The target is a FeoA-like domain-containing protein from Corynebacterium, of a family associated with ferrous iron transport. The site of interest spans several strands, their adjoining loops and neighbouring helices.

Target sequence, possibly a single domain of the protein: MPHSPTTFGAQSSVGPLSDAPIGSPLTVAATSAPGLTRRLAELGIRPGVTVTVIQHTSGGGRVIDTGSARYAIDHRTLTRIEVHHHD

Starting minibinder, 65 residues long: MKFEYVVDSGNGFIVKFPLPKFTKEEVLKMLKKTLKKLRKEGFSYHFYEELKEIFKPFLEELEEQ

The two are predicted to dock like this:
């Protein structure tokens, strides 16, 4: 029976915000489009920011909350925002 | 008060909602303006439906007035 202690962060995964479930706090890891990276940072979405998905839309979009603002983001843009999934 | 609005080139949209309160008239005006801009720039009607869903709770309150 394999019983090894898991080190912290050993299974940290980075995935697209488009796959994130409602309610889980997530941390922005990166954005995968250079022009988008600057625009997102100006809005307050940059690596290290904690976000929570609060709503799904029928088109695959999401509303996220950073504590200071909400952002409605379409599905394609969500696929380009990478977040740490800690669940 | 104004929405901040960012469109990624050719792919989609981001609409920032400051958490301070909005008047229903301001939200409705900005929603219409955002939808018109997206239509002029050739974005798909998917964006209209997503924006409508995001604003739906607020729009329903407006209907009750």
């Amino acid at each position: 029976m394999p019983h090894s202690p898991t080190t912290f962060g050993a299974q940290s995964s980075v995935g697209p915000l488009s796959d994130a479930p409602i309610g889980s706090p997530l941390t922005v890891a990166a954005t995968s489009a250079p022009g988008l990276t600057r625009r997102l940072a100006e809005l307050g979405i940059r690596p290290g920011v904690t976000v929570t998905v609060i709503q799904h839309t029928s088109g695959g979009g999401r509303v996220i909350d950073t504590g200071s603002a909400r952002y409605a983001i379409d599905h394609r843009t969500l696929t380009r925002i990478e977040v740490h999934h800690h669940d | 008060m104004k929405f901040e609005y960012v469109v990624d080139s050719g792919n989609g949209f981001i609409v920032k909602f400051p958490l301070p309160k909005f008047t229903k008239e301001e939200v409705l005006k900005m929603l219409k303006k955002t939808l018109k801009k997206l239509r002029k720039e050739g974005f798909s009607y998917h964006f209209y439906e997503e924006l409508k869903e995001i604003f739906k709770p607020f729009l329903e309150e407006l209907e009750e007035q």

All structures here are computed, and the effect of each substitution is likewise deduced from a prediction rather than measured. Each round makes substitutions in the baseline, the best binder so far.

Problem 1. The starting binder has no reliably predicted pose, so its residues have no assignable contacts. What follows from F13N+K16L+I54W, which alters its second strand and second helix?

Solution. Predicted affinity decreases, and the start remains the baseline. The variant's placement is also uncertain, so contacts cannot explain the loss.

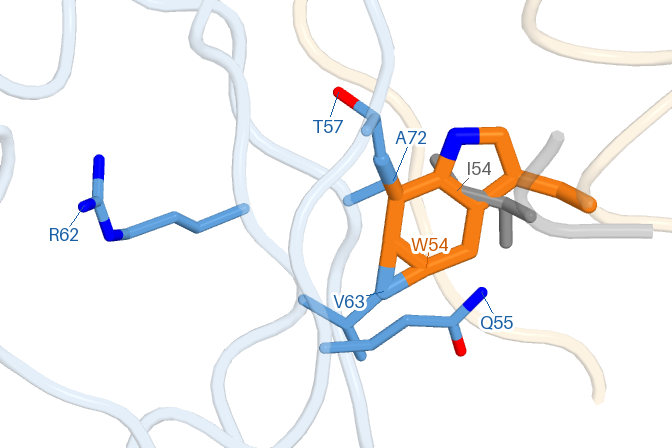
The I54W substitution, with the old side chain in gray, the new in orange, and target residues including Gln55, Thr57 and Val63 in blue. Dashes in these pictures mark polar contacts in a single prediction; the description keeps to bonds found in a majority of the models.

Problem 2. N11Q+F13N+F47L+E50D changes a loop residue, removes aromatic rings from the second strand and second helix, and shortens an acid in that helix. How does the still unplaced binder respond?

Solution. The set is expected to hurt and is dropped. No dependable pose emerges, and no single substitution can be blamed.

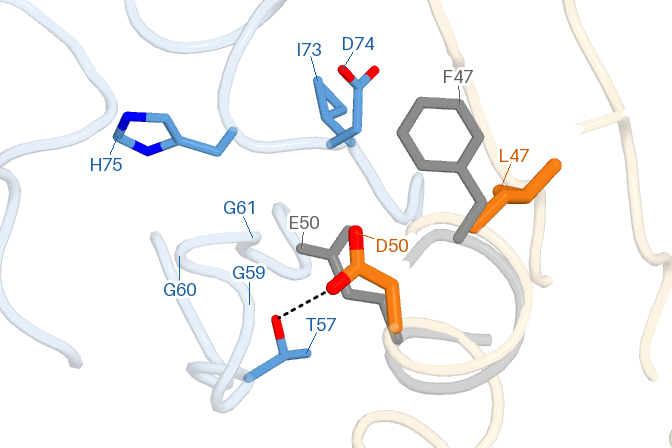
E50D and F47L, shown with target residues including Thr57, Gly59 and Asp74.

Problem 3. What happens with I14R+L19V, which puts a charge on the binder's second strand and trims a side chain in the following loop?

Solution. Predicted affinity falls, so the baseline stands. With the pose still unresolved, the structure offers no explanation.

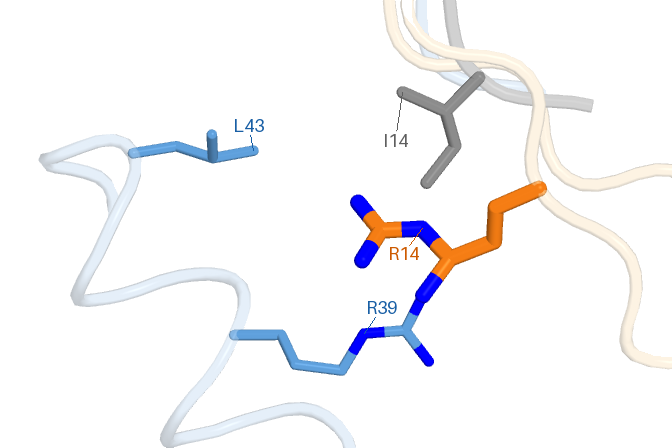
I14R beside target Arg39 and Leu43, with the old binder laid onto the new pose.

Problem 4. F13K+V15R trades two hydrophobic residues of the binder's second strand for positive ones. Is this expected to help or hurt?

Solution. It is expected to hurt, and the pair is discarded. Once again, neither design has a trustworthy interface to interpret.

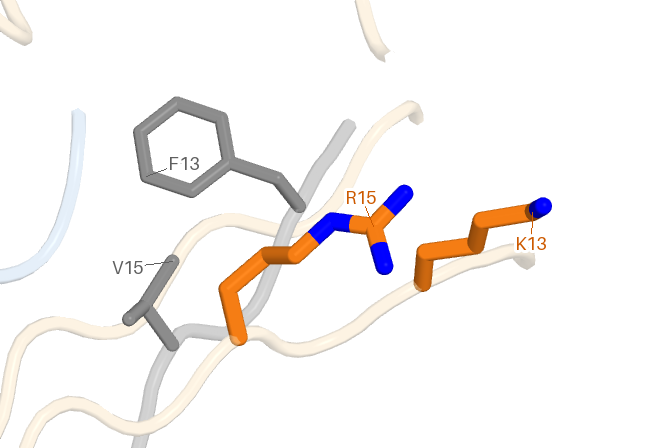
F13K and V15R, with the old binder superimposed on the new pose and no target residue near enough to draw.

Problem 5. L19Q makes the binder's loop residue Leu19 polar while roughly preserving its size. What is the effect?

Solution. Predicted affinity increases, and L19Q enters the baseline. The binder now has a defined pose, although Gln19 makes no consistent contact with the target. The benefit may be indirect: an amide tolerates water better than leucine does and could let the loop adopt a more suitable shape.

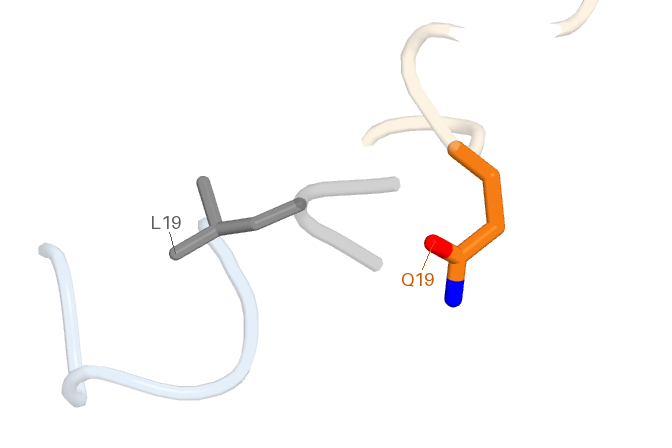
L19Q, with the old binder laid onto the new pose and no target residue within drawing distance.

Problem 6. Glu50, in the binder's second helix, hydrogen-bonds to target Thr57 and the backbone of Gly61 while resting against Gly59. What does shortening it through E50D do?

Solution. Predicted affinity is about unchanged, so the baseline keeps Glu50. Asp50 retains the Thr57 bond and Gly59 contact but loses the bond to Gly61, while the backbone of binder Ile54 gains a hydrogen bond to target Gln55. Either length of acid appears to suit this spot.

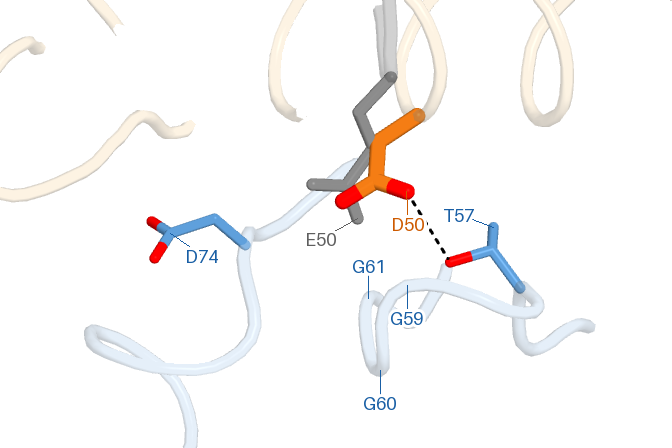
E50D next to target Thr57, Gly59, Gly60 and Gly61.

Problem 7. E50N replaces the same glutamate, bonded to target Thr57 and Gly61, with a neutral amide. How does that compare with the baseline?

Solution. Predicted affinity decreases sharply, the pose becomes uncertain, and the substitution is rejected. Asparagine is about the size of the tolerated aspartate, so length is an unlikely cause. The carboxylate probably matters: both its oxygens can accept hydrogen bonds from hydroxyl and backbone NH groups, whereas an amide lacks the charge and exchanges one acceptor for a donor.

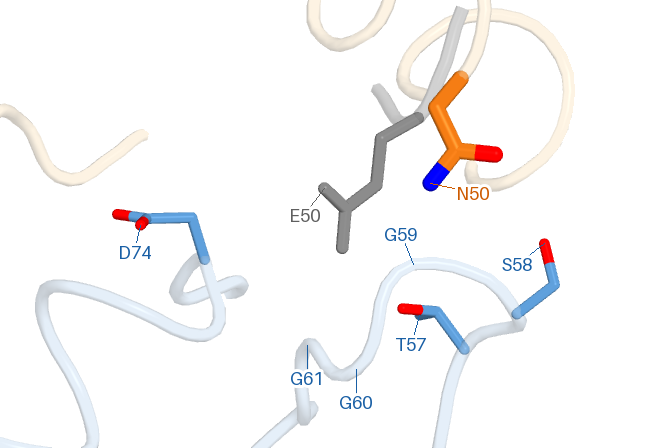
E50N near target Thr57 through Gly61, with the variant laid onto the earlier design's pose.

Problem 8. Binder Lys16, on the second strand, lies against target Ala69 and Tyr71. Binder Ile54, on the second helix, nestles among target Thr57, Val63 and Ala72. What comes of K16W+I54Q?

Solution. This pair is expected to hurt badly and is not kept. The binder can no longer be placed reliably. Glutamine may be too polar for a largely hydrophobic patch, or tryptophan too bulky beside the target strand; this round cannot separate the two.

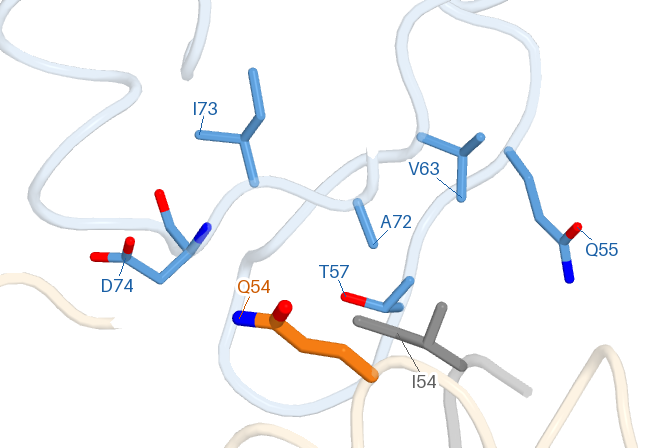
I54Q among target residues including Thr57, Val63 and Ala72.

Problem 9. Asp8, on the binder's first strand, forms a salt bridge with target Arg80, and binder Val15 pairs its backbone with target Ala72. The binder's Phe22, in a loop, and Pro57, in the second helix, make no lasting target contact. How does D8F+V15L+F22L+P57F fare?

Solution. Predicted affinity rises, and all four are carried forward. Phe8 trades the salt bridge for contact with target Leu36, Leu15 keeps the backbone bond, and Leu22 stays off the interface. Phe57 now covers target Ile54, Gln55 and Val63. Elsewhere, binder Lys16 reaches target Leu43 and binder Phe58 meets Val63, while binder Phe17 loses packing against Val63, Tyr71 and Ala72. Replacing a helix-disrupting proline with a ring that covers hydrophobic surface is a plausible gain, but no substitution is isolated.

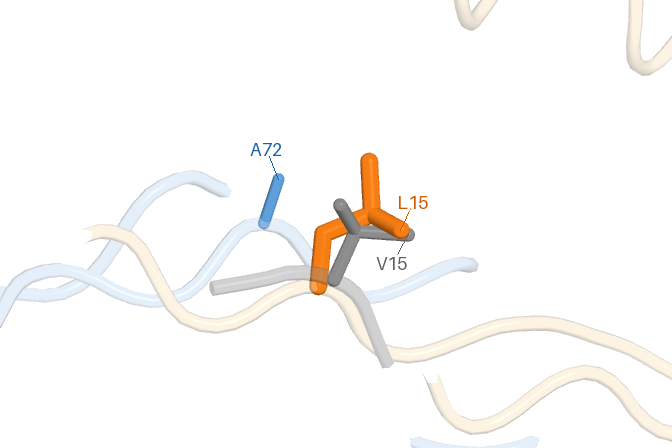
V15L beside target Ala72.

Problem 10. Binder Phe8 leans on target Leu36. What does adding a hydroxyl through F8Y bring?

Solution. Predicted affinity holds about level, and Phe8 stays. Tyr8 touches target Leu36 and Arg39 and hydrogen-bonds to Thr77. The new bond may merely repay the cost of taking the hydroxyl out of water.

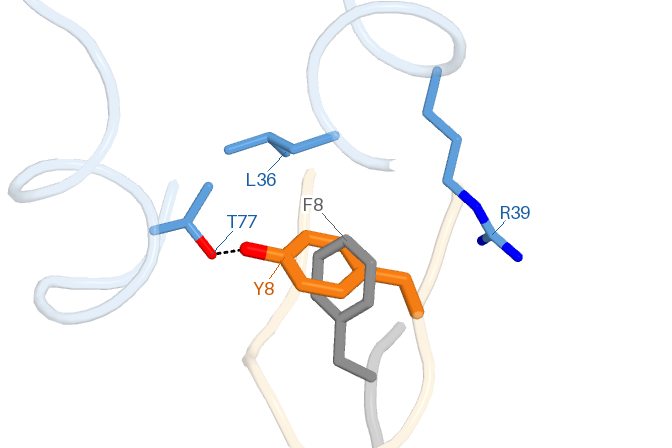
F8Y with target Leu36, Arg39 and Thr77.

Problem 11. Phe17, on the binder's second strand, lies against target Arg70 and shares a backbone hydrogen bond with it. What is the result of F17Y?

Solution. Here the hydroxyl is expected to hurt, so Phe17 is retained. Tyr17 makes the same contacts, which leaves the loss unexplained. One possibility is that the hydroxyl is partly buried without a partner.

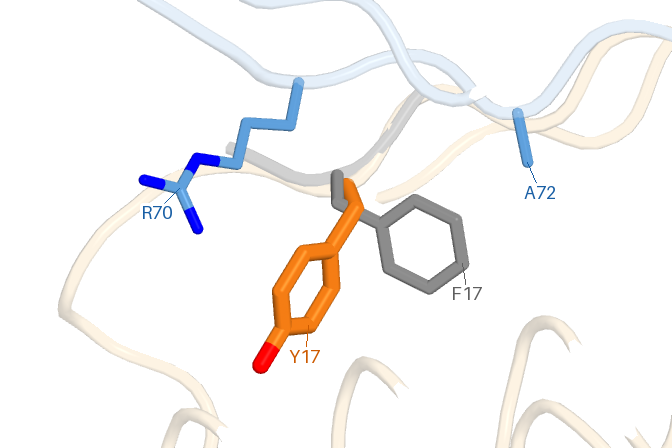
F17Y alongside target Arg70 and Ala72.

Problem 12. The binder's loop residue Lys21 sits near target Arg70, which is also positive. How does K21P affect the design?

Solution. Predicted affinity increases, and Pro21 joins the baseline. It has no persistent target contact itself, but binder Gln19 now hydrogen-bonds to target Asp65 and the Ala69 backbone and touches Gly67. Binder Phe58 loses contact with Arg70. Relief of charge repulsion and stiffening of the loop by proline could both contribute.

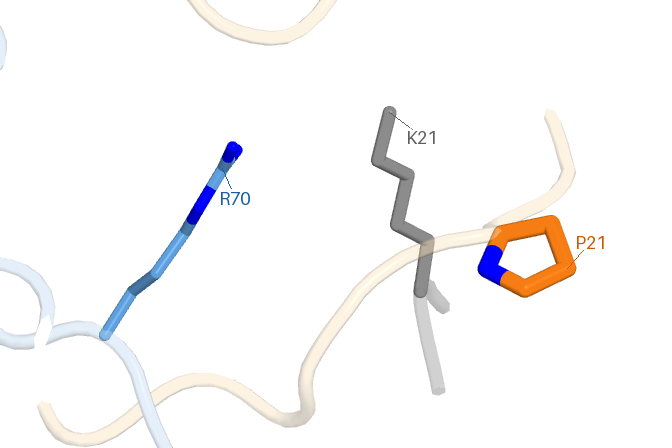
K21P near target Arg70.

Problem 13. Binder Glu50 currently rests on target Thr57 and Gly59, hydrogen-bonding to Thr57 and the backbones of Gly59 and Gly61. Leu62, further along the same binder helix, has no stable target contact. What does E50D+L62A do?

Solution. The pair is expected to help and is adopted. Asp50 keeps everything but the Gly61 bond, Ala62 remains off the interface, and binder Phe58 regains target Arg70. E50D alone was neutral in round 6, which hints at a role for helix-favoring alanine, but the baseline has since changed, so the credit stays with the pair.

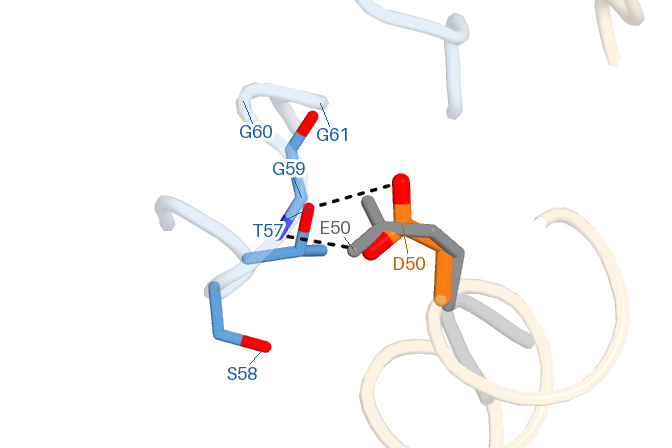
E50D beside the target stretch from Thr57 to Gly61.

Problem 14. Binder Phe8 now only grazes target Arg39. Binder Phe13 lies across target Ala72, Ile73 and Asp74, with its backbone hydrogen-bonded to Asp74. What follows from F8M+F13Y?

Solution. There is little change in predicted affinity, and neither is kept. Met8 contacts target Leu36 and Arg39, Tyr13 reproduces the contacts of phenylalanine, and binder Phe47 loses Asp74. Both positions may tolerate these replacements, or their effects may cancel.

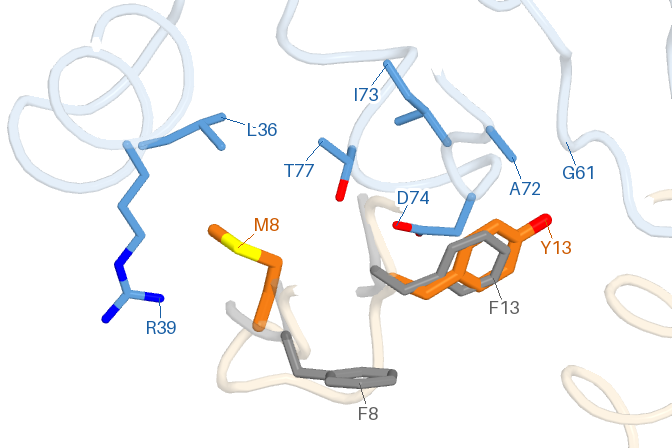
F13Y and F8M with target residues including Leu36, Arg39, Ile73 and Asp74.

Problem 15. Ile14, on the binder's second strand, fits against target Leu40, Leu43, Ile73 and Thr77. What happens when I14V removes one carbon?

Solution. Predicted affinity stays much the same, and the baseline keeps isoleucine. Val14 loses Thr77 but holds the hydrophobic partners, suggesting that a smaller branched side chain suffices.

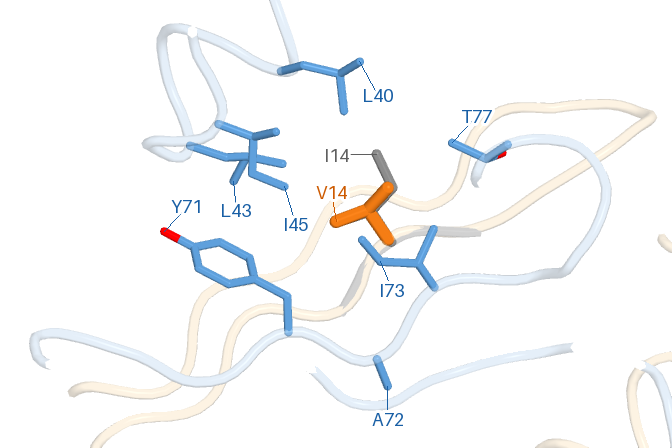
I14V among target residues including Leu40, Leu43, Ile73 and Thr77.

Problem 16. The binder's Tyr5 and Val7, on the first strand, and Lys52, on the second helix, make no sustained target contact. What is the effect of Y5F+V7H+K52R?

Solution. Together they increase predicted affinity and give a new baseline. His7 just brushes target Leu36, and the other two remain off the interface. Binder Ile14 loses contact with target Leu40 and Leu43, and binder Leu15 loses packing against Ala72. These contacts do not account for the gain, which might arise within the binder's own fold.

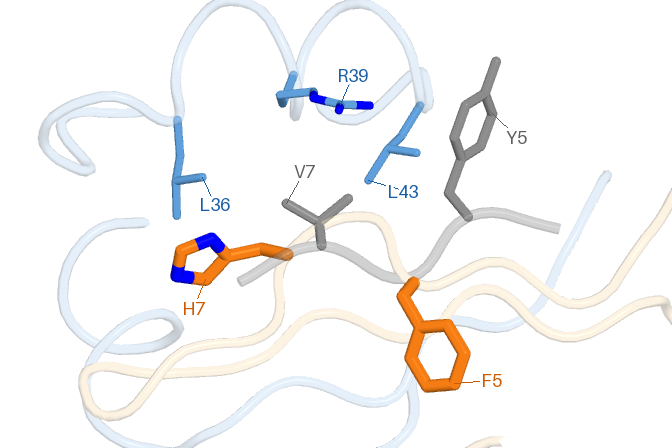
V7H and Y5F with target Leu36, Arg39 and Leu43.

The best design overall carries Y5F+V7H+D8F+V15L+L19Q+K21P+F22L+E50D+K52R+P57F+L62A. It has a confidently modelled interface and far higher predicted affinity than the start.

Final sequence: MKFEFVHFSGNGFILKFPQPPLTKEEVLKMLKKTLKKLRKEGFSYHFYEDLREIFKFFLEEAEEQ

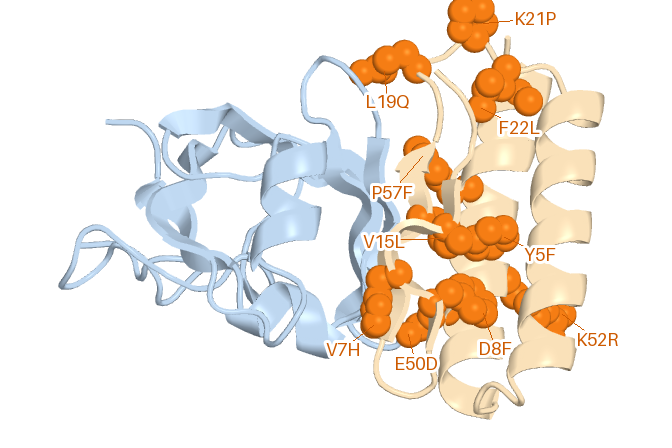
The whole final complex, with the target in pale blue, the binder in pale orange and side chains that differ from the start as orange spheres.

The predictions favor a binder that lays a strand along the target's and sets a helix beside it. Binder Phe13, Leu15 and Phe17 pair their backbones with target Asp74, Ala72 and Arg70, respectively. Along this strand, position 14 suits a branched hydrophobic residue facing target Ile73, and position 17 prefers phenylalanine to tyrosine. In the following loop, glutamine at 19 can bond to target Asp65, and proline is favored over lysine at 21.

On the helix, the predictions favor an acid of either length at binder position 50, facing target Thr57 and the glycine-rich loop. Hydrophobic binder residues Ile54, Phe57 and Phe58 cover the target surface around Val63 and Gln55, although none was varied alone. Binder Glu4 and Glu61, both untested, add salt bridges to target Arg39 and Arg70.

The changes to avoid, by these predictions, are asparagine at binder position 50, tryptophan at 16 combined with glutamine at 54, a ring hydroxyl at 17 and, probably, positive charge close to target Arg70.